Student: How does a binder grip a site made mostly of loops, where glycines and alanines leave backbone exposed between scattered greasy side chains?

Tutor: It has to cover the nonpolar patches without stranding the polar groups it buries. That is the problem posed by this DUF1540 domain-containing protein from Aeromicrobium. All structures and outcomes here are computed, not measured, and could be mistaken.

Student: The target sequence is MTVIDLPDVHTCSVEGCSYNSDTACHAGAITVSGSQAACGTFIDIGASGGLSKMVAKVGACHRTDCQHNDNLECGASSIAVGPGTDAADCLTYEPV

The starting minibinder, 92 residues long, is LSEDQIYLLEAIDDHKIFFKIIIKKYKKKKKVFKMAKYAFKEMKKLRKEVLSGKMDSKIEKFEKKYKGGNHVLKLRNISEMNDYVNDALLGQ

Computed backbone of the complex, before any changes:
Amino acid sequence: MTVIDLPDVHTCSVEGCSYNSDTACHAGAITVSGSQAACGTFIDIGASGGLSKMVAKVGACHRTDCQHNDNLECGASSIAVGPGTDAADCLTYEPV
Amino acid sequence: LSEDQIYLLEAIDDHKIFFKIIIKKYKKKKKVFKMAKYAFKEMKKLRKEVLSGKMDSKIEKFEKKYKGGNHVLKLRNISEMNDYVNDALLGQ
């Protein structure tokens, strides 16, 4: 598996995040972790980050109980991030 | 340059810019300032590793089992550095 083959963050509805623009995540990569599969990359510093042409990859996922998890990498075709219990959660999380 | 290297360089350069913004903005928050400066320095080091095409970073000596190889490990390192800065920000 190469970096290009990693799943994209297809959409992110957490518009308060510094990396969010037009429901897209422009970070280079995100990490999913925590009790509700939270986006650990979420940040709000009142300034925009990221590049407009970049769509984030899922760099790592610590939710080994997720159906899509394969050795700390996500095996889904893409994921969606949105508000949940945390400010930003992986909405594609499927516990087994 | 490969597609993986191009992706990594763009991600690194973006995070370097963002960490510089954090360094300037959180100058008086000692923990955040130190972590963001560390993260910026690590991004510069990682950028050189990507350009050289060298094997994995010396930081992750036990992470040889990752299936995506060297480039996926570098992307993970970028994401983890950002998460460390975020942890410092949340603790302010």

How does it sit?

Tutor: Mainly with helices 1 and 4 against the target. Each trial edits the binder and is compared with the template, the best design so far.

Student: Imagine a version differing only by L89I. How would its affinity compare?

Tutor: Higher, by prediction, so L89I enters the template. Both side chains rest against target I43 from helix 4, and binder V72 gains contact with target E73. The branching may fit better, but the contacts don't settle why.

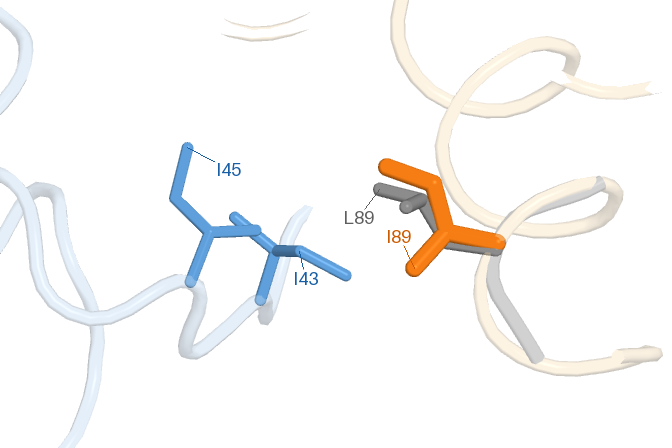
L89I near target I43 and I45, with the old side chain gray, the new one orange and target residues blue. In every panel, a dashed line is a polar contact in that particular model; a bond that most other predictions lack is treated as absent in the text.

Student: Is binding better after H15F/Y66L/L75A?

Tutor: No, it is predicted to be far worse, with no reliable placement. In the template, H15 hydrogen-bonds to target Y19, Y66 grazes target N71, and L75 lies against target V3, A29 and K57. Alanine may leave a gap there, but no edit is isolated.

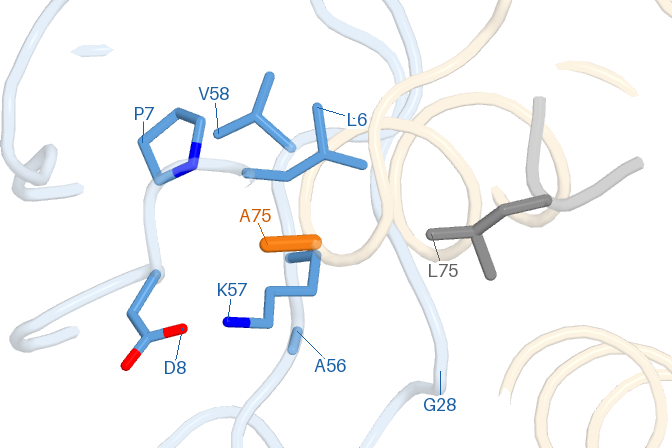
L75A, overlaid on the earlier pose, with target L6, G28 and K57.

Student: In which direction does I22M/S79Y/D83L push binding?

Tutor: Steeply downward in the prediction, and the pose becomes uncertain. I22 only brushes target I45, but S79 and D83, on helix 4, hydrogen-bond to target T31, with D83 also bonding to T41. Leucine cannot make those bonds, and tyrosine may be too bulky.

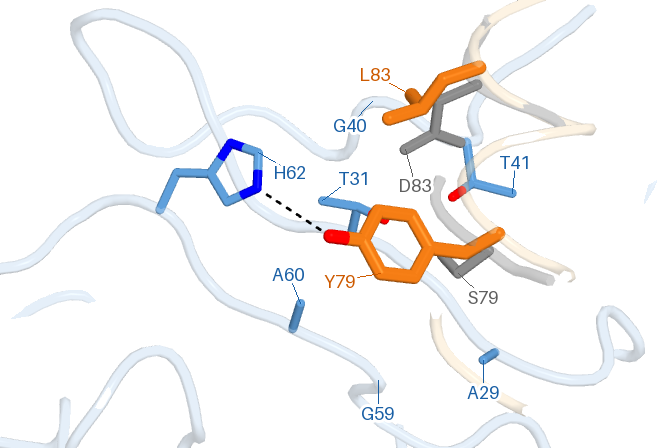
S79Y and D83L with target A29, T31 and T41.

Student: Does D14N/R76P/L90K make the binder stickier?

Tutor: No, it is modelled as far less sticky, without a dependable pose. The template's D14 bonds to target G50's backbone, R76 forms a salt bridge with target E73, and L90 covers target I43. Proline could disrupt helix 4, and lysine brings charge to a greasy patch.

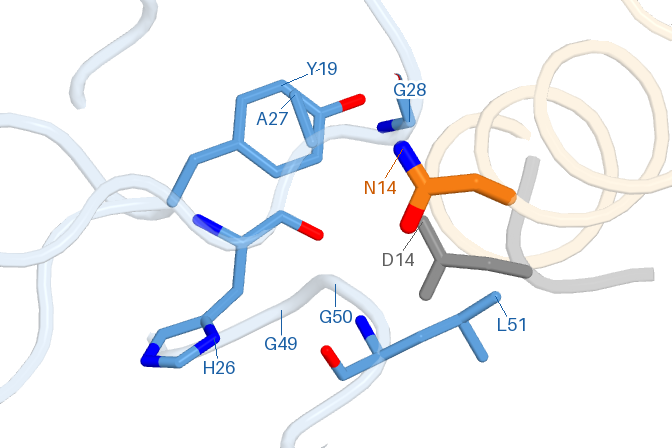
D14N with target H26, G50 and L51.

Student: With A11F/S79Y/D83Y, does it become less sticky?

Tutor: Yes, much less, the prediction says, and no convincing complex forms. A11 sits just off target G28 and M54, while S79 and D83 again give up their fit to target T31. Aromatic rings plausibly crowd these close approaches.

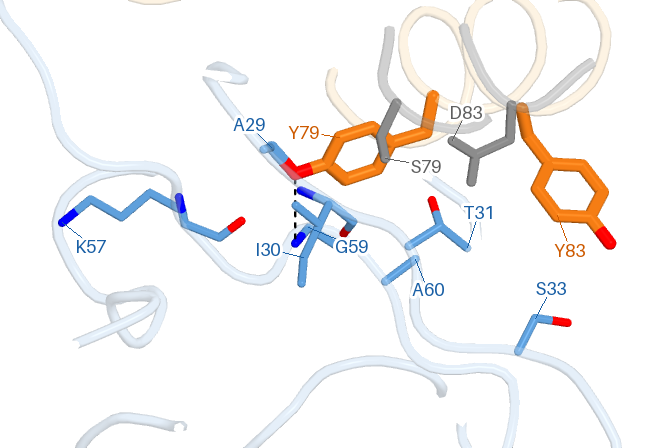
S79Y and D83Y with target A29, T31 and S33.

Student: Is M35E favourable or unfavourable?

Tutor: Neither; it is predicted to be about neutral, and the template stays. Neither residue at this helix 2 position holds contact with the target. Elsewhere, binder D14 gains a bond to target L51's backbone, and binder Y7 leaves target M54.

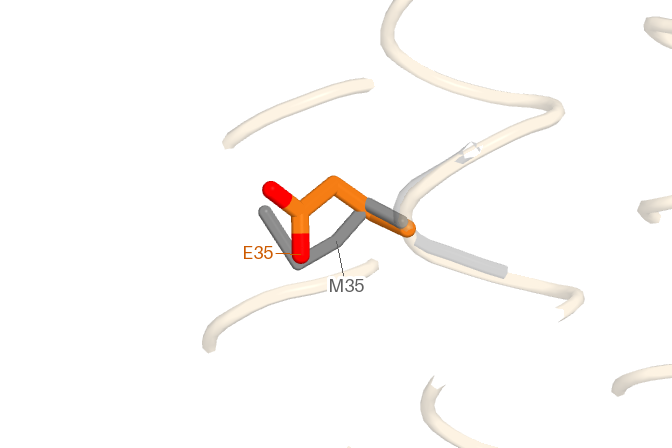
M35E, with no target residue near enough to draw.

Student: How would affinity compare with K30S/G68S?

Tutor: It is expected to be lower. K30 is away from the interface, and the loop residue G68 only skims target M1, which serine doesn't. Binder H15 loses its bond to target Y19, and Y26 leaves target I45. Perhaps the loop needs glycine's flexibility; direct contacts explain little.

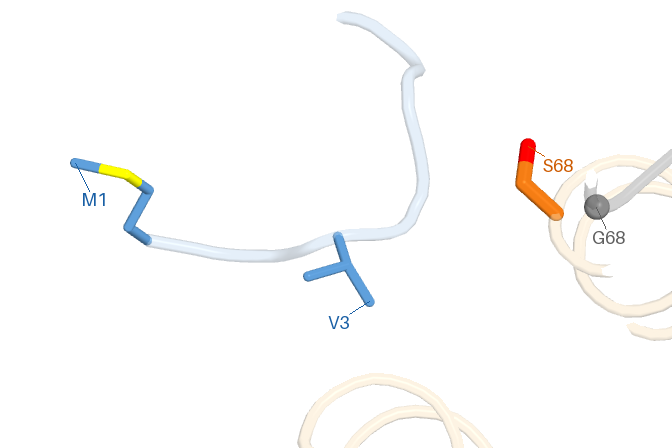
G68S with target M1 and V3.

Student: Does E3A/E10N improve binding?

Tutor: No, predicted binding is worse. On helix 1, E3 leans on target I4, whereas alanine just grazes V3. N10 keeps E10's contact with target M54 but lacks the charge to attract nearby K53. Binder V72 also leaves target T2 and V3, suggesting a looser hold on the N-terminus.

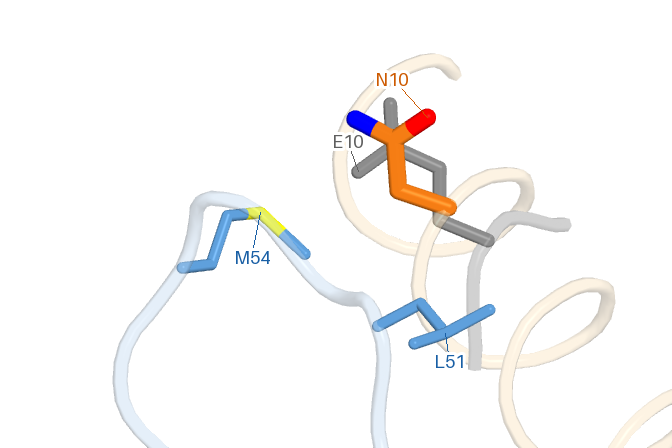
E10N with target L51 and M54.

Student: Which way does F18D/Y26Q/L75I move binding?

Tutor: Far downward, as computed, with no trustworthy pose. The template's F18 nestles among target Y19, I43, I45 and neighbouring loop residues, and Y26 adds cover on I45. Burying aspartate there is probably costly, though reshaping L75, beside target A29, may contribute.

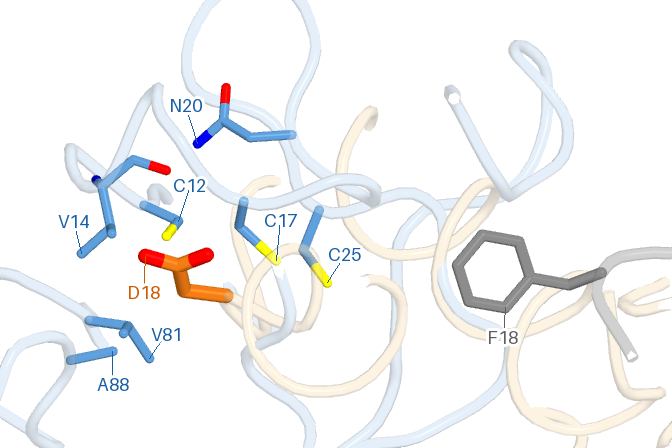
F18D, overlaid on the earlier pose, with target V14, C17 and N20.

Student: Is the binder stickier with K45Q/D83E?

Tutor: No, less sticky in the model. Position 45 makes no lasting contact either way. D83 bonds to target T31 and T41, but glutamate bonds to S33 instead, and binder S79 loses its bond to target A29's backbone. The longer acid seems to overshoot.

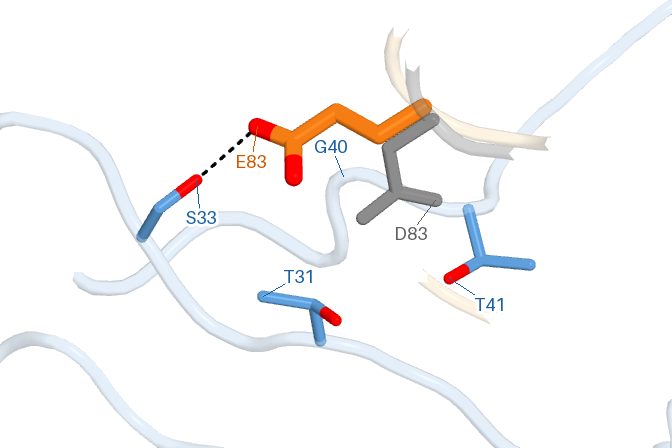
D83E with target T31, S33 and T41.

Student: Does D14S/D56M/G91N make it less sticky?

Tutor: No, it is predicted to be stickier, and all three edits join the template. S14 trades aspartate's bond to target G50 for bonds to the backbone of H26 and L51. Binder A11 settles against target G28, and H15 against A27. A smaller residue may let helix 1 approach closer. Positions 56 and 91 stay off the target, but could still contribute.

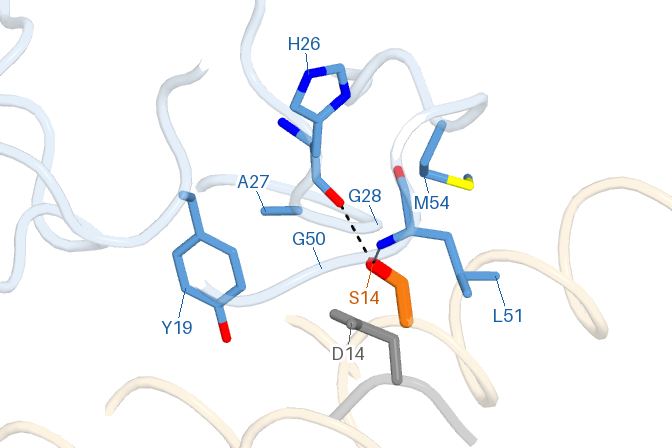
D14S with target H26, G50 and L51.

Student: How do you rate E10M/S14A/R76Y?

Tutor: Strongly unfavourable, by prediction. M10 still touches target M54 but drops the salt bridge to K53. A14 loses serine's backbone bonds. Y76 meets target H62, abandoning arginine's links to N71 and E73, and binder V72 leaves target T2, V3 and L6. Nonpolar contact apparently cannot replace these polar pairings.

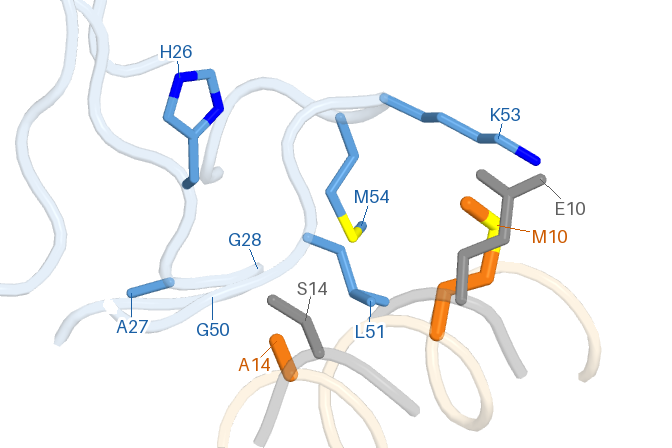
S14A and E10M with target H26, L51, K53 and M54.

Student: Imagine G68S/R76I. What happens to affinity?

Tutor: Predicted affinity falls. S68 brushes target N71 and E73 rather than M1 and T2. I76 has no stable contact, where arginine reached target A60, N71 and E73, and binder V72 again leaves the target's N-terminus. Losing arginine's reach and charge is a likely cause, although G68S also appeared in an earlier setback.

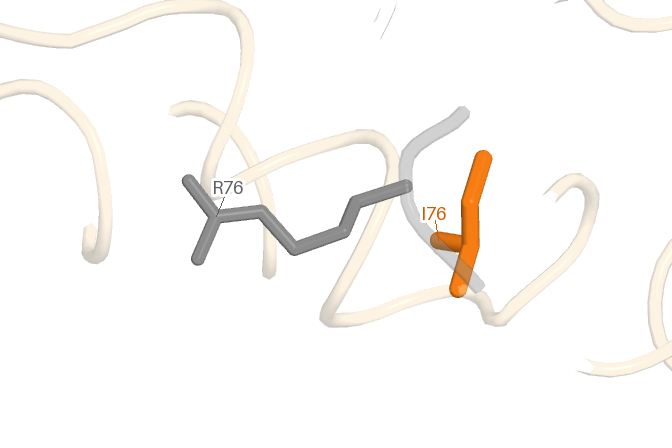
R76I, with the old binder overlaid on the new pose and no target residue near enough to draw.

Student: Is binding better after K65I/L75S?

Tutor: No, far worse in the prediction, with no settled pose. K65, on helix 3, is off the interface, while L75 now covers target A29 and G59. That makes the small, polar serine the likelier cause, though the edits aren't separated.

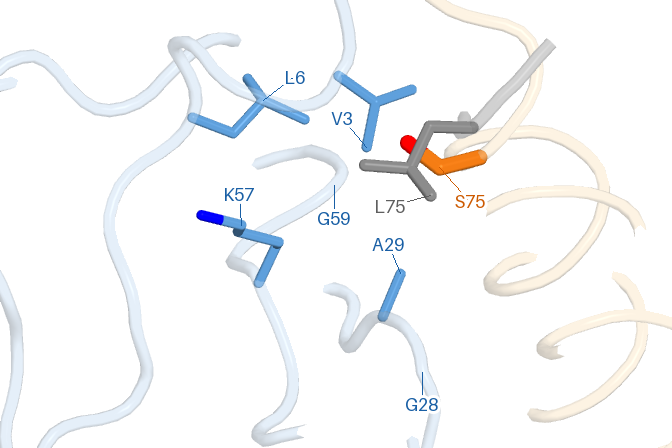
L75S with target V3, A29 and G59.

Student: Where does D4E/D83E push binding?

Tutor: Downward, as modelled. D4 bonds to the backbone of target V3 and I4; glutamate keeps only the V3 bond. E83 again swaps target T31 for S33. Both sites seem to suit aspartate's shorter reach.

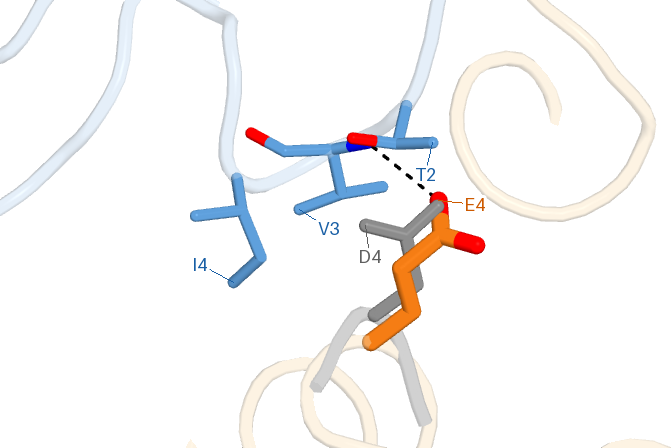
D4E with target T2, V3 and I4.

Student: Does H15L/R76S make it stickier?

Tutor: No, it is expected to be much less sticky, and its placement is unreliable. Leucine cannot keep H15's bonds to target Y19 and G28, and serine is probably too short to replace R76 at target N71 and E73. Either could matter.

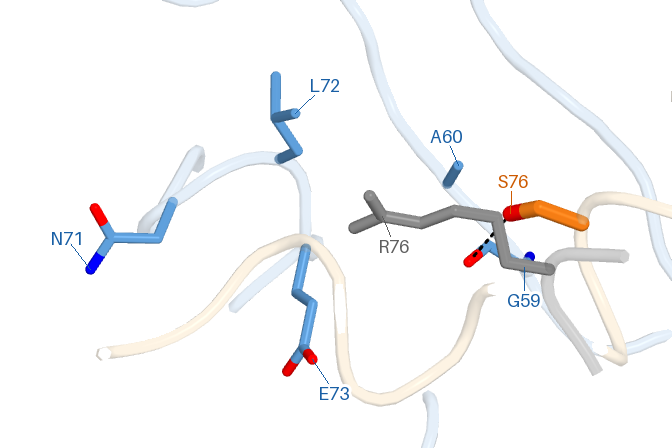
R76S with target A60, N71 and E73.

Student: With H15F/N82S, does it become less sticky?

Tutor: No, predicted stickiness rises, and both edits are kept. F15 gives up histidine's hydrogen bonds but lies across target Y19, A27, G28 and A29. S82 drops asparagine's bond to Y19 and only skims it, while binder E80 gains a bond to target H62. A flat nonpolar ring seems to suit this surface, perhaps with room made by serine. H15F fared badly alongside Y66L/L75A, so its context evidently matters.

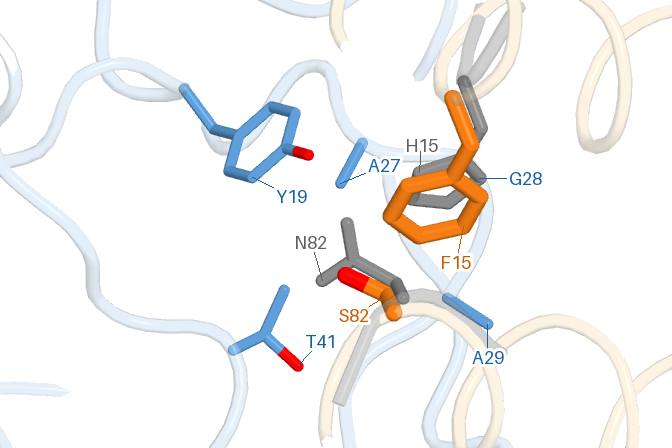
H15F and N82S with target Y19, A27, G28 and A29.

Student: Which design is best overall?

Tutor: That one, carrying D14S/H15F/D56M/N82S/L89I/G91N. It is predicted to bind far better than the start, with a confidently modelled interface. Its sequence is LSEDQIYLLEAIDSFKIFFKIIIKKYKKKKKVFKMAKYAFKEMKKLRKEVLSGKMMSKIEKFEKKYKGGNHVLKLRNISEMSDYVNDAILNQ

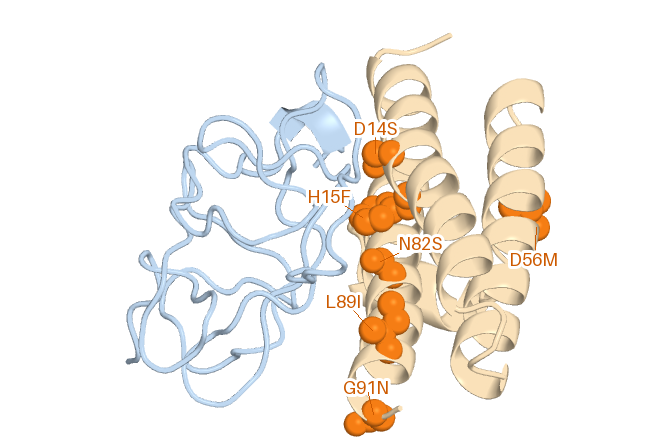
The final complex, with the target pale blue, the binder pale orange and side chains that differ from the start as orange spheres.

Student: So what does this target want?

Tutor: The predictions favor nonpolar cover in the middle: binder F15 over target Y19 and A27 to A29, F18 among Y19, I43 and I45, L75 on A29, and I89 and L90 on I43. Binder Y7 and V72 hold the target's N-terminus.

They also favor polar groups of matching length: binder D4 at the target's N-terminal backbone, D83 at T31, E10 opposite K53 and R76 opposite E73, with small serines at binder positions 14, 79 and 82.

Most edits come in groups, so individual blame is tentative. Still, the predictions argue against bulk at binder 79 and 83, lengthening D4 or D83, charge at 18 or 90, and replacing G68, L75 or R76.